# Fitting a Nanobody to an Isochorismatase-like Protein

An aspartate on a surface helix, flanked by nonpolar side chains, marks this site on the target, an isochorismatase-like domain-containing protein from Actinomycetes. The binder is a 124-residue nanobody. All structures and binding changes here are computed, not measured.

Target sequence: MSANPVLAGLDGSGALLVVDVQRSFGDPAYLAGYGLDDAASDALVTAIDTIAALVEVARNAELPVVWIELASDPQQPWGSSNWLHGGDPTVMSADEPCIVGTPGADWYGVTPLPGDTRVAKKHYSGFHQTDLDARLREEGIDWVIVAGLTTECCVAATATDAMQNGFPVLIATDATAAYDVRIHTNALEQLALSVARLTTTSELAEALQSTRTESERESTHA

Starting nanobody: QVQLVESGGGLVQPGGSLRLSCAASGFYFIVYAMNWVRQPPGKGLEWVSGISPMARRIVYADSVEGRFTIIRDNDKKMVYLQMTSLKTEDTAVYYCAKDTGGPGRLFRSNYDHEGQGTQVTVSS

Computed backbone of the complex, before any changes:
Amino acid sequence: MSANPVLAGLDGSGALLVVDVQRSFGDPAYLAGYGLDDAASDALVTAIDTIAALVEVARNAELPVVWIELASDPQQPWGSSNWLHGGDPTVMSADEPCIVGTPGADWYGVTPLPGDTRVAKKHYSGFHQTDLDARLREEGIDWVIVAGLTTECCVAATATDAMQNGFPVLIATDATAAYDVRIHTNALEQLALSVARLTTTSELAEALQSTRTESERESTHA
Amino acid sequence: QVQLVESGGGLVQPGGSLRLSCAASGFYFIVYAMNWVRQPPGKGLEWVSGISPMARRIVYADSVEGRFTIIRDNDKKMVYLQMTSLKTEDTAVYYCAKDTGGPGRLFRSNYDHEGQGTQVTVSS
Repeated sequence: MSANPVLAGLDGSGALLVVDVQRSFGDPAYLAGYGLDDAASDALVTAIDTIAALVEVARNAELPVVWIELASDPQQPWGSSNWLHGGDPTVMSADEPCIVGTPGADWYGVTPLPGDTRVAKKHYSGFHQTDLDARLREEGIDWVIVAGLTTECCVAATATDAMQNGFPVLIATDATAAYDVRIHTNALEQLALSVARLTTTSELAEALQSTRTESERESTHA
Repeated sequence: QVQLVESGGGLVQPGGSLRLSCAASGFYFIVYAMNWVRQPPGKGLEWVSGISPMARRIVYADSVEGRFTIIRDNDKKMVYLQMTSLKTEDTAVYYCAKDTGGPGRLFRSNYDHEGQGTQVTVSS
């Protein structure tokens, strides 16, 4: 198949999973309380730009783009998270991210197209208590690229569940960010141990373009 | 093979304006940050401005901020530098450059210029 090491050993069809690129997680106006320094703020803005570019790469390569979004519901509180962040498992904070129907839940820097698969979640992993696994199998997806926010949290949880569900996982390291650059780096190191192959958006773009060019060349010789 | 073709330079008076263009081919343009760099007479290259792949992050050298505007057109694979309020110190050969830096690193860290550049001369 391809000699490109990025895609080595991957059979069948891939998809791009874009995790939680929403205003609550990406818009500086929502992040004042998180204490990002200049490096982390720059990395976040750059990562969102890179996620948007990676979506275009996926479209050019005819890879489906699957949008995973946090959809917090005041009527279905997440007790362990409420306890962790507020001390009371029964009380949802007014600062809860991505509350359904609020601007904080809107996409930020990216926009799904009509016809893209969209999966709403209430927890960290895009697979946890959602139909993501079934949707990927119905679409004939054999491996995944995971991008989005944040590297150590929803991206890591989603990548880990994908791997445990039997999907080979690639992570585009420049298409993820955390609110601390060291946390981002540490999360990637841990994921590379037993969850995912690390790559970059430019490496993916070249590998996927190479595969299309080779396929087009072979069909003209038929 | 990477090709970057600069144009739009010329002779202008101080306070004047020019718009430089860069046509890119031979690489996957939309995933690379792009830079303008310049080489003043008798000096080495100095970085002028950079723009991220989807234009969400744009940065300028202190010496040009407020006077120069970098723009990209991903459909046409073009980068532009709109220069206004030009000073004699802006005299240089201007090059556009593909950023070859690693993941999450944009501007100033690594870049290749491949073209001939375009001469900008600011003189009375």

Numbering is sequential along each chain, not by an antibody scheme. Initially, the nanobody's second binding loop, CDR2, meets that aspartate, target Asp49. CDR1 spans helices bearing target Val57 and Ala205, and CDR3 reaches target Asp174. Each candidate is made from, and compared with, the best design so far, called the parent sequence.

## Candidate 1

Q: In which direction do Ser52Asp and Arg56Leu shift affinity?

A: Sharply downward, by prediction. In the parent, both CDR2 residues hydrogen-bond to target Asp49, but the candidate cannot be placed reliably. Repulsion between the new aspartate and Asp49 is plausible, though this pair cannot separate the mutations' effects.

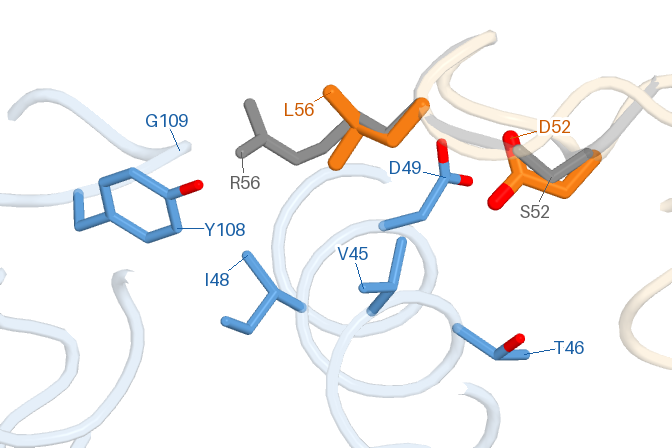
Ser52Asp and Arg56Leu overlaid on the parent pose near target Ile48, Asp49 and Tyr108, with old side chains gray, new ones orange and target residues blue. These views use one predicted model apiece and draw its polar contacts as dashes; the discussion ignores those that don't recur across predictions.

## Candidate 2

Q: Would adopting Pro53Tyr and Met54Tyr improve the binder?

A: No, a large setback is predicted. Binder Pro53 grazes target Asp49 and Ala53, while Met54 rests against both and Ala52. With the tyrosines, no dependable binding arrangement emerges, perhaps because two aromatic rings crowd this stretch of helix.

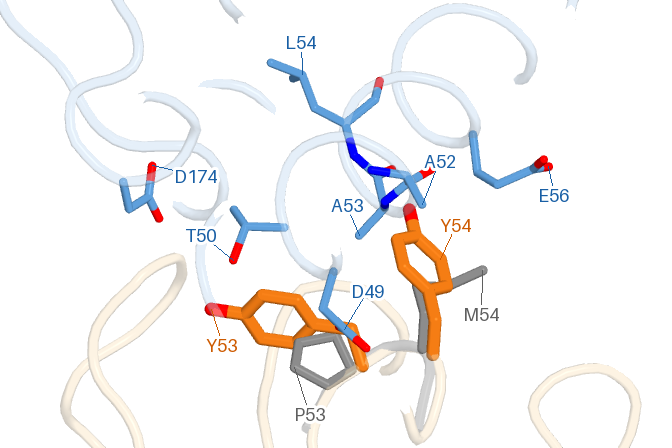
Pro53Tyr and Met54Tyr overlaid on the parent pose beside target Asp49, Ala52 and Ala53.

## Candidate 3

Q: Consider Arg56Leu alone. Does it raise, lower or preserve binding?

A: It raises predicted binding and joins the parent sequence. Leucine gives up arginine's hydrogen bond to target Tyr108 but keeps the packing against Ile48 and Asp49 and the backbone hydrogen bond to Asp49. Binder Pro53 now settles against target Asp49, and binder Arg57 against Val45, while binder Pro103 loses target Thr200.

A compact hydrocarbon side chain probably suits nonpolar Ile48 better. The result also points to Ser52Asp as the likely problem in candidate 1.

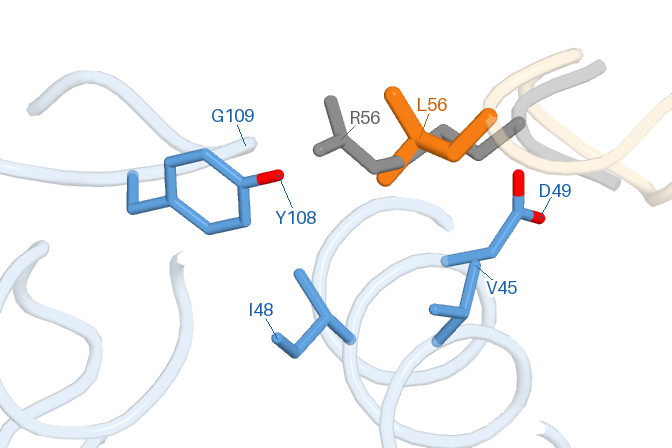
Arg56Leu beside target Ile48, Asp49 and Tyr108.

## Candidate 4

Q: Compared with the parent sequence, has the Tyr28Val version improved binding?

A: No, modelled binding declines. In CDR1, Tyr28 lies against target Val57, Ala205 and Gln209 and hydrogen-bonds to Asn60. Valine keeps Ala205 and Gln209 and adds packing and a backbone hydrogen bond with target Glu206, but loses Val57 and Asn60. It appears too short to bridge the two helices.

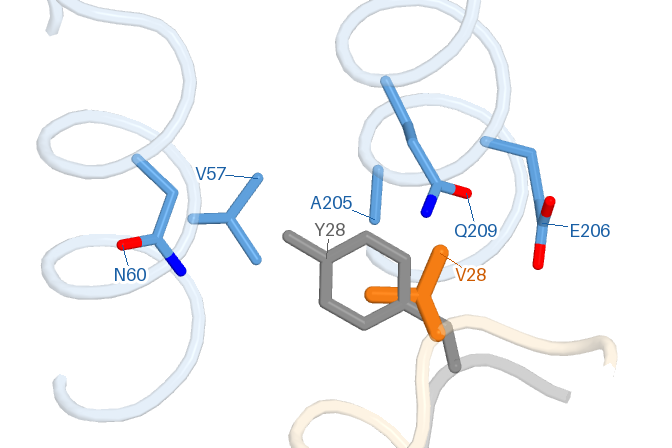
Tyr28Val among target Val57, Asn60, Ala205, Glu206 and Gln209.

## Candidate 5

Q: Do Met54Ser and Ser109Gly bring about stronger binding?

A: No, predicted binding weakens greatly, and the model finds no convincing placement. Serine may be too small and polar to replace Met54 against target Ala52 and Ala53. Binder Ser109 has no lasting target contact, but glycine there could loosen CDR3, so either mutation may contribute.

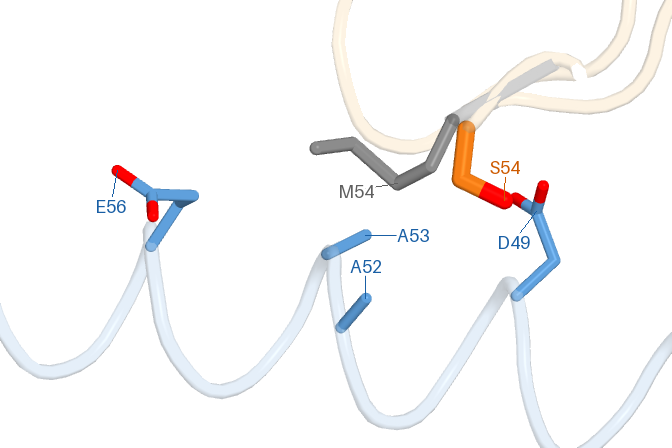
Met54Ser overlaid on the parent pose near target Asp49, Ala52 and Ala53.

## Candidate 6

Q: Which way does affinity move with Ile30Leu and Gly104Lys?

A: Downward; affinity is expected to drop. In this parent, Ile30 only brushes target Ala53, Glu56 and Asn60, whereas leucine presses against Glu56. In CDR3, lysine loses Gly104's faint contact with target Ala43, and neighbouring Pro103 leaves target Asp174. Neither mutation can be blamed alone.

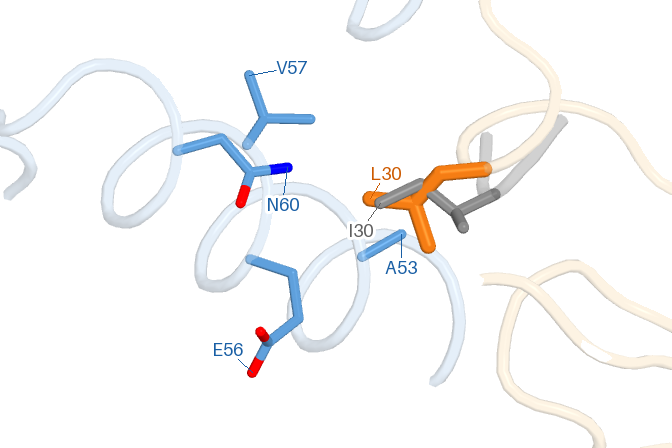
Ile30Leu facing target Ala53, Glu56 and Asn60.

## Candidate 7

Q: Would swapping the parent sequence for the Ile30Thr variant be an improvement?

A: No, it is a predicted setback. Threonine still skims target Ala53 and Glu56 but no longer reaches Asn60. Such a small change in contacts does not clearly explain the decline.

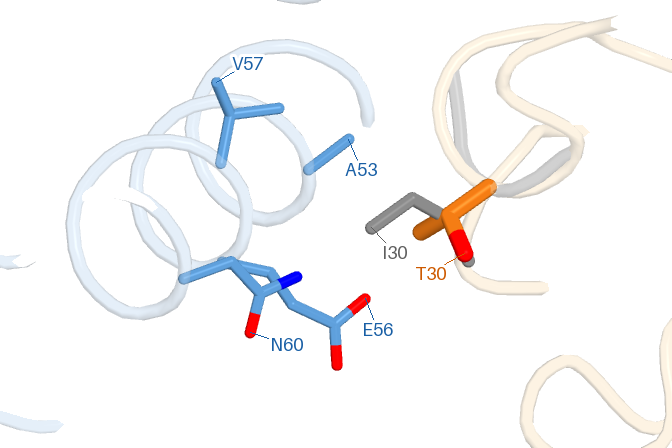
Ile30Thr alongside target Ala53, Glu56 and Asn60.

## Candidate 8

Q: Consider Pro53Lys with Pro103Gly. Is binding raised, lowered or preserved?

A: It is raised in the model, and both mutations carry forward. Where Pro53 simply leans on target Asp49, Lys53 makes a backbone hydrogen bond to it, hydrogen-bonds to Thr50 and lies along Thr50 and Ala53. Binder Met54 stops packing against Asp49, and Gly103 gives up proline's contact with target Asp174.

Unlike proline, lysine has a backbone NH to donate, which may suit a loop facing an aspartate. Still, the glycine could share the credit.

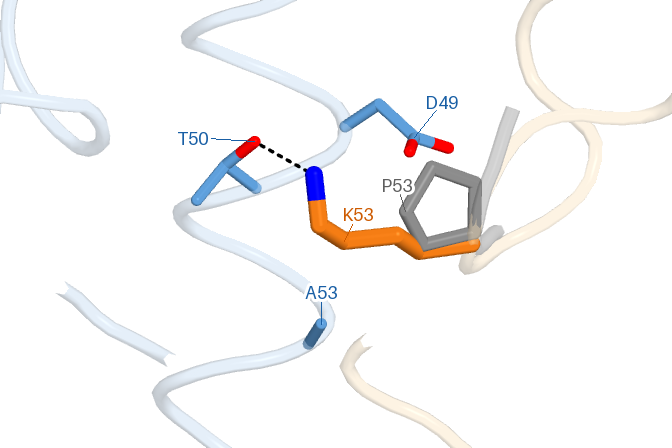
Pro53Lys beside target Asp49, Thr50 and Ala53.

## Candidate 9

Q: Does the Met54Gln version show improved binding over the parent sequence?

A: No, computed binding declines. Glutamine retains the backbone hydrogen bond to target Asp49 and the contacts with Ala52 and Ala53, and even adds packing against Asp49. The contacts alone do not explain the loss, but a polar amide may suit the alanine methyl groups less well than methionine does.

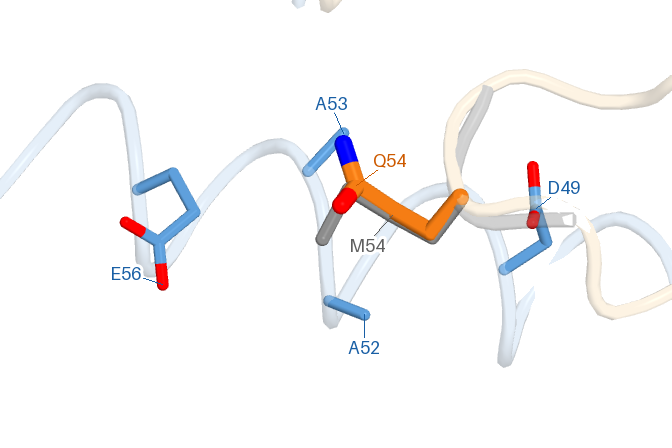
Met54Gln near target Asp49, Ala52 and Ala53.

## Candidate 10

Q: Does Gly102Asp produce stronger binding than the parent sequence has?

A: Yes, stronger binding is predicted, and the mutation is kept. Neither residue at this CDR3 position touches the target consistently, so contacts offer no explanation. Replacing a flexible glycine might steady the loop.

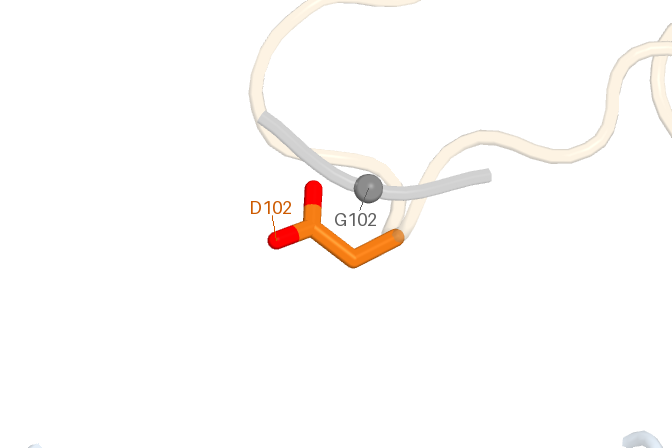
Gly102Asp, with no target residue near enough to draw.

## Candidate 11

Q: In which direction does Ala55Gly shift affinity?

A: Neither; predicted affinity is about the same, so the parent keeps Ala55. Both residues make a backbone hydrogen bond to target Asp49, and the methyl group seems to add little.

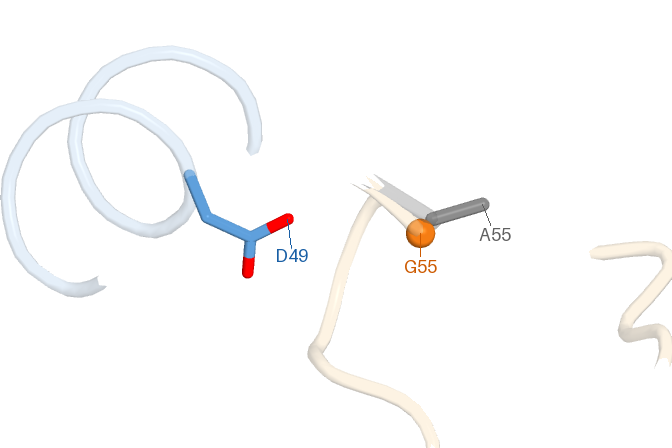
Ala55Gly next to target Asp49.

## Candidate 12

Q: Would switching to Ser52Val and Arg57Tyr improve the binder?

A: No, the predicted setback is severe, with no trustworthy fit to the target. In the parent, Ser52 nestles against target Asp49 and hydrogen-bonds to it, while Arg57 lightly touches target Asp42, Val45 and Thr46. Valine lacks serine's hydroxyl, and tyrosine removes a positive charge near an acidic residue. Either change could matter.

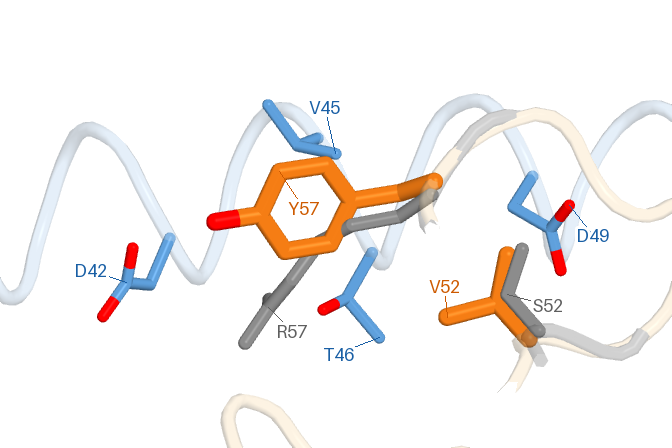
Ser52Val and Arg57Tyr with target Asp42, Val45, Thr46 and Asp49.

## Candidate 13

Q: Take Ser52Asn and Leu56Tyr together. Do they raise, lower or preserve binding?

A: They lower predicted binding greatly. Binder Ser52 and Leu56 both sit against target Asp49, with Leu56 also covering Ile48, whereas the candidate's position is uncertain. Both replacements can hydrogen-bond, but both are larger, so crowding is a possible cause.

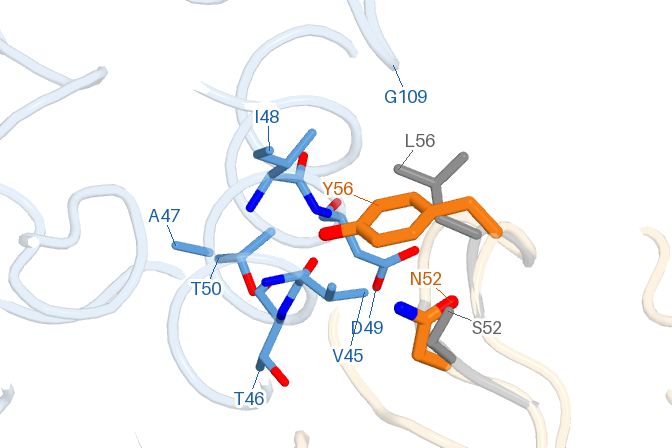
Ser52Asn and Leu56Tyr overlaid on the parent pose near target Val45, Ile48 and Asp49.

## Candidate 14

Q: Against the parent sequence, has the Leu56Asp version improved binding?

A: No, modelled binding falls steeply. Leucine fits against target Ile48 and Asp49, but aspartate yields no credible complex. It probably removes useful nonpolar contact while setting a negative charge beside Asp49.

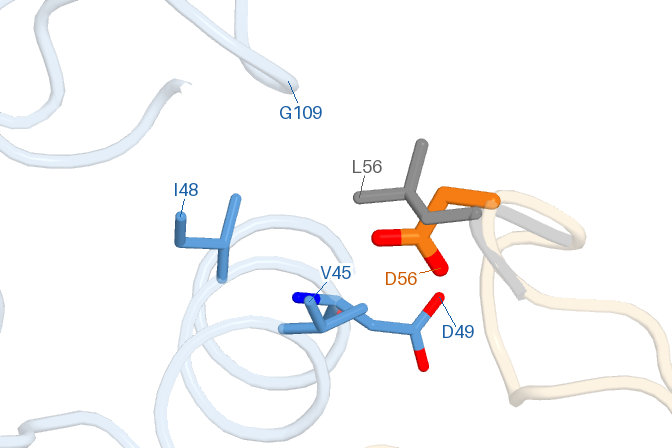
Leu56Asp overlaid on the parent pose beside target Ile48 and Asp49.

## The resulting design

Candidate 10 is the overall best, carrying Pro53Lys, Arg56Leu, Gly102Asp and Pro103Gly. It is predicted to bind far better than the start, though confidence in its modelled interface is moderate. In that model, binder Gly103 also makes a backbone hydrogen bond to target Thr46.

Final sequence: QVQLVESGGGLVQPGGSLRLSCAASGFYFIVYAMNWVRQPPGKGLEWVSGISKMALRIVYADSVEGRFTIIRDNDKKMVYLQMTSLKTEDTAVYYCAKDTGDGGRLFRSNYDHEGQGTQVTVSS

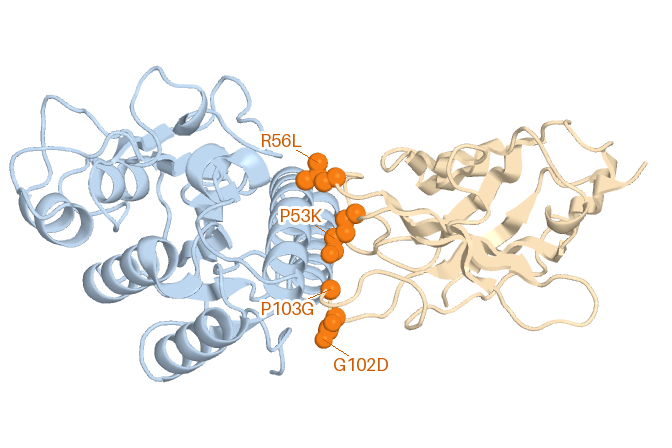
The whole final complex, with the target pale blue, the binder pale orange and side chains that differ from the start as orange spheres.

## What this target wants

The predictions favor a CDR2 that surrounds target Asp49 with hydrogen bonds, one from Ser52 and backbone bonds at binder positions 53 to 56. They prefer nonpolar methionine at 54, against target Ala52 and Ala53, and leucine at 56, against target Ile48. Lysine at 53 is favored, though tested only with Gly103, and position 55 accepts alanine or glycine.

In CDR1, they favor the long, hydrogen-bonding Tyr28 and nonpolar Ile30. Binder Val31 contacts target Thr201, Ser202 and Ala205 but is never varied. In CDR3, Asp102 is preferred without any steady contact.

The predictions argue against negative charge beside target Asp49, polar replacements for binder Met54, and valine at 28 or threonine at 30. Replacing Ser52 or adding tyrosines to CDR2 also looks risky, although that evidence comes entirely from paired mutations.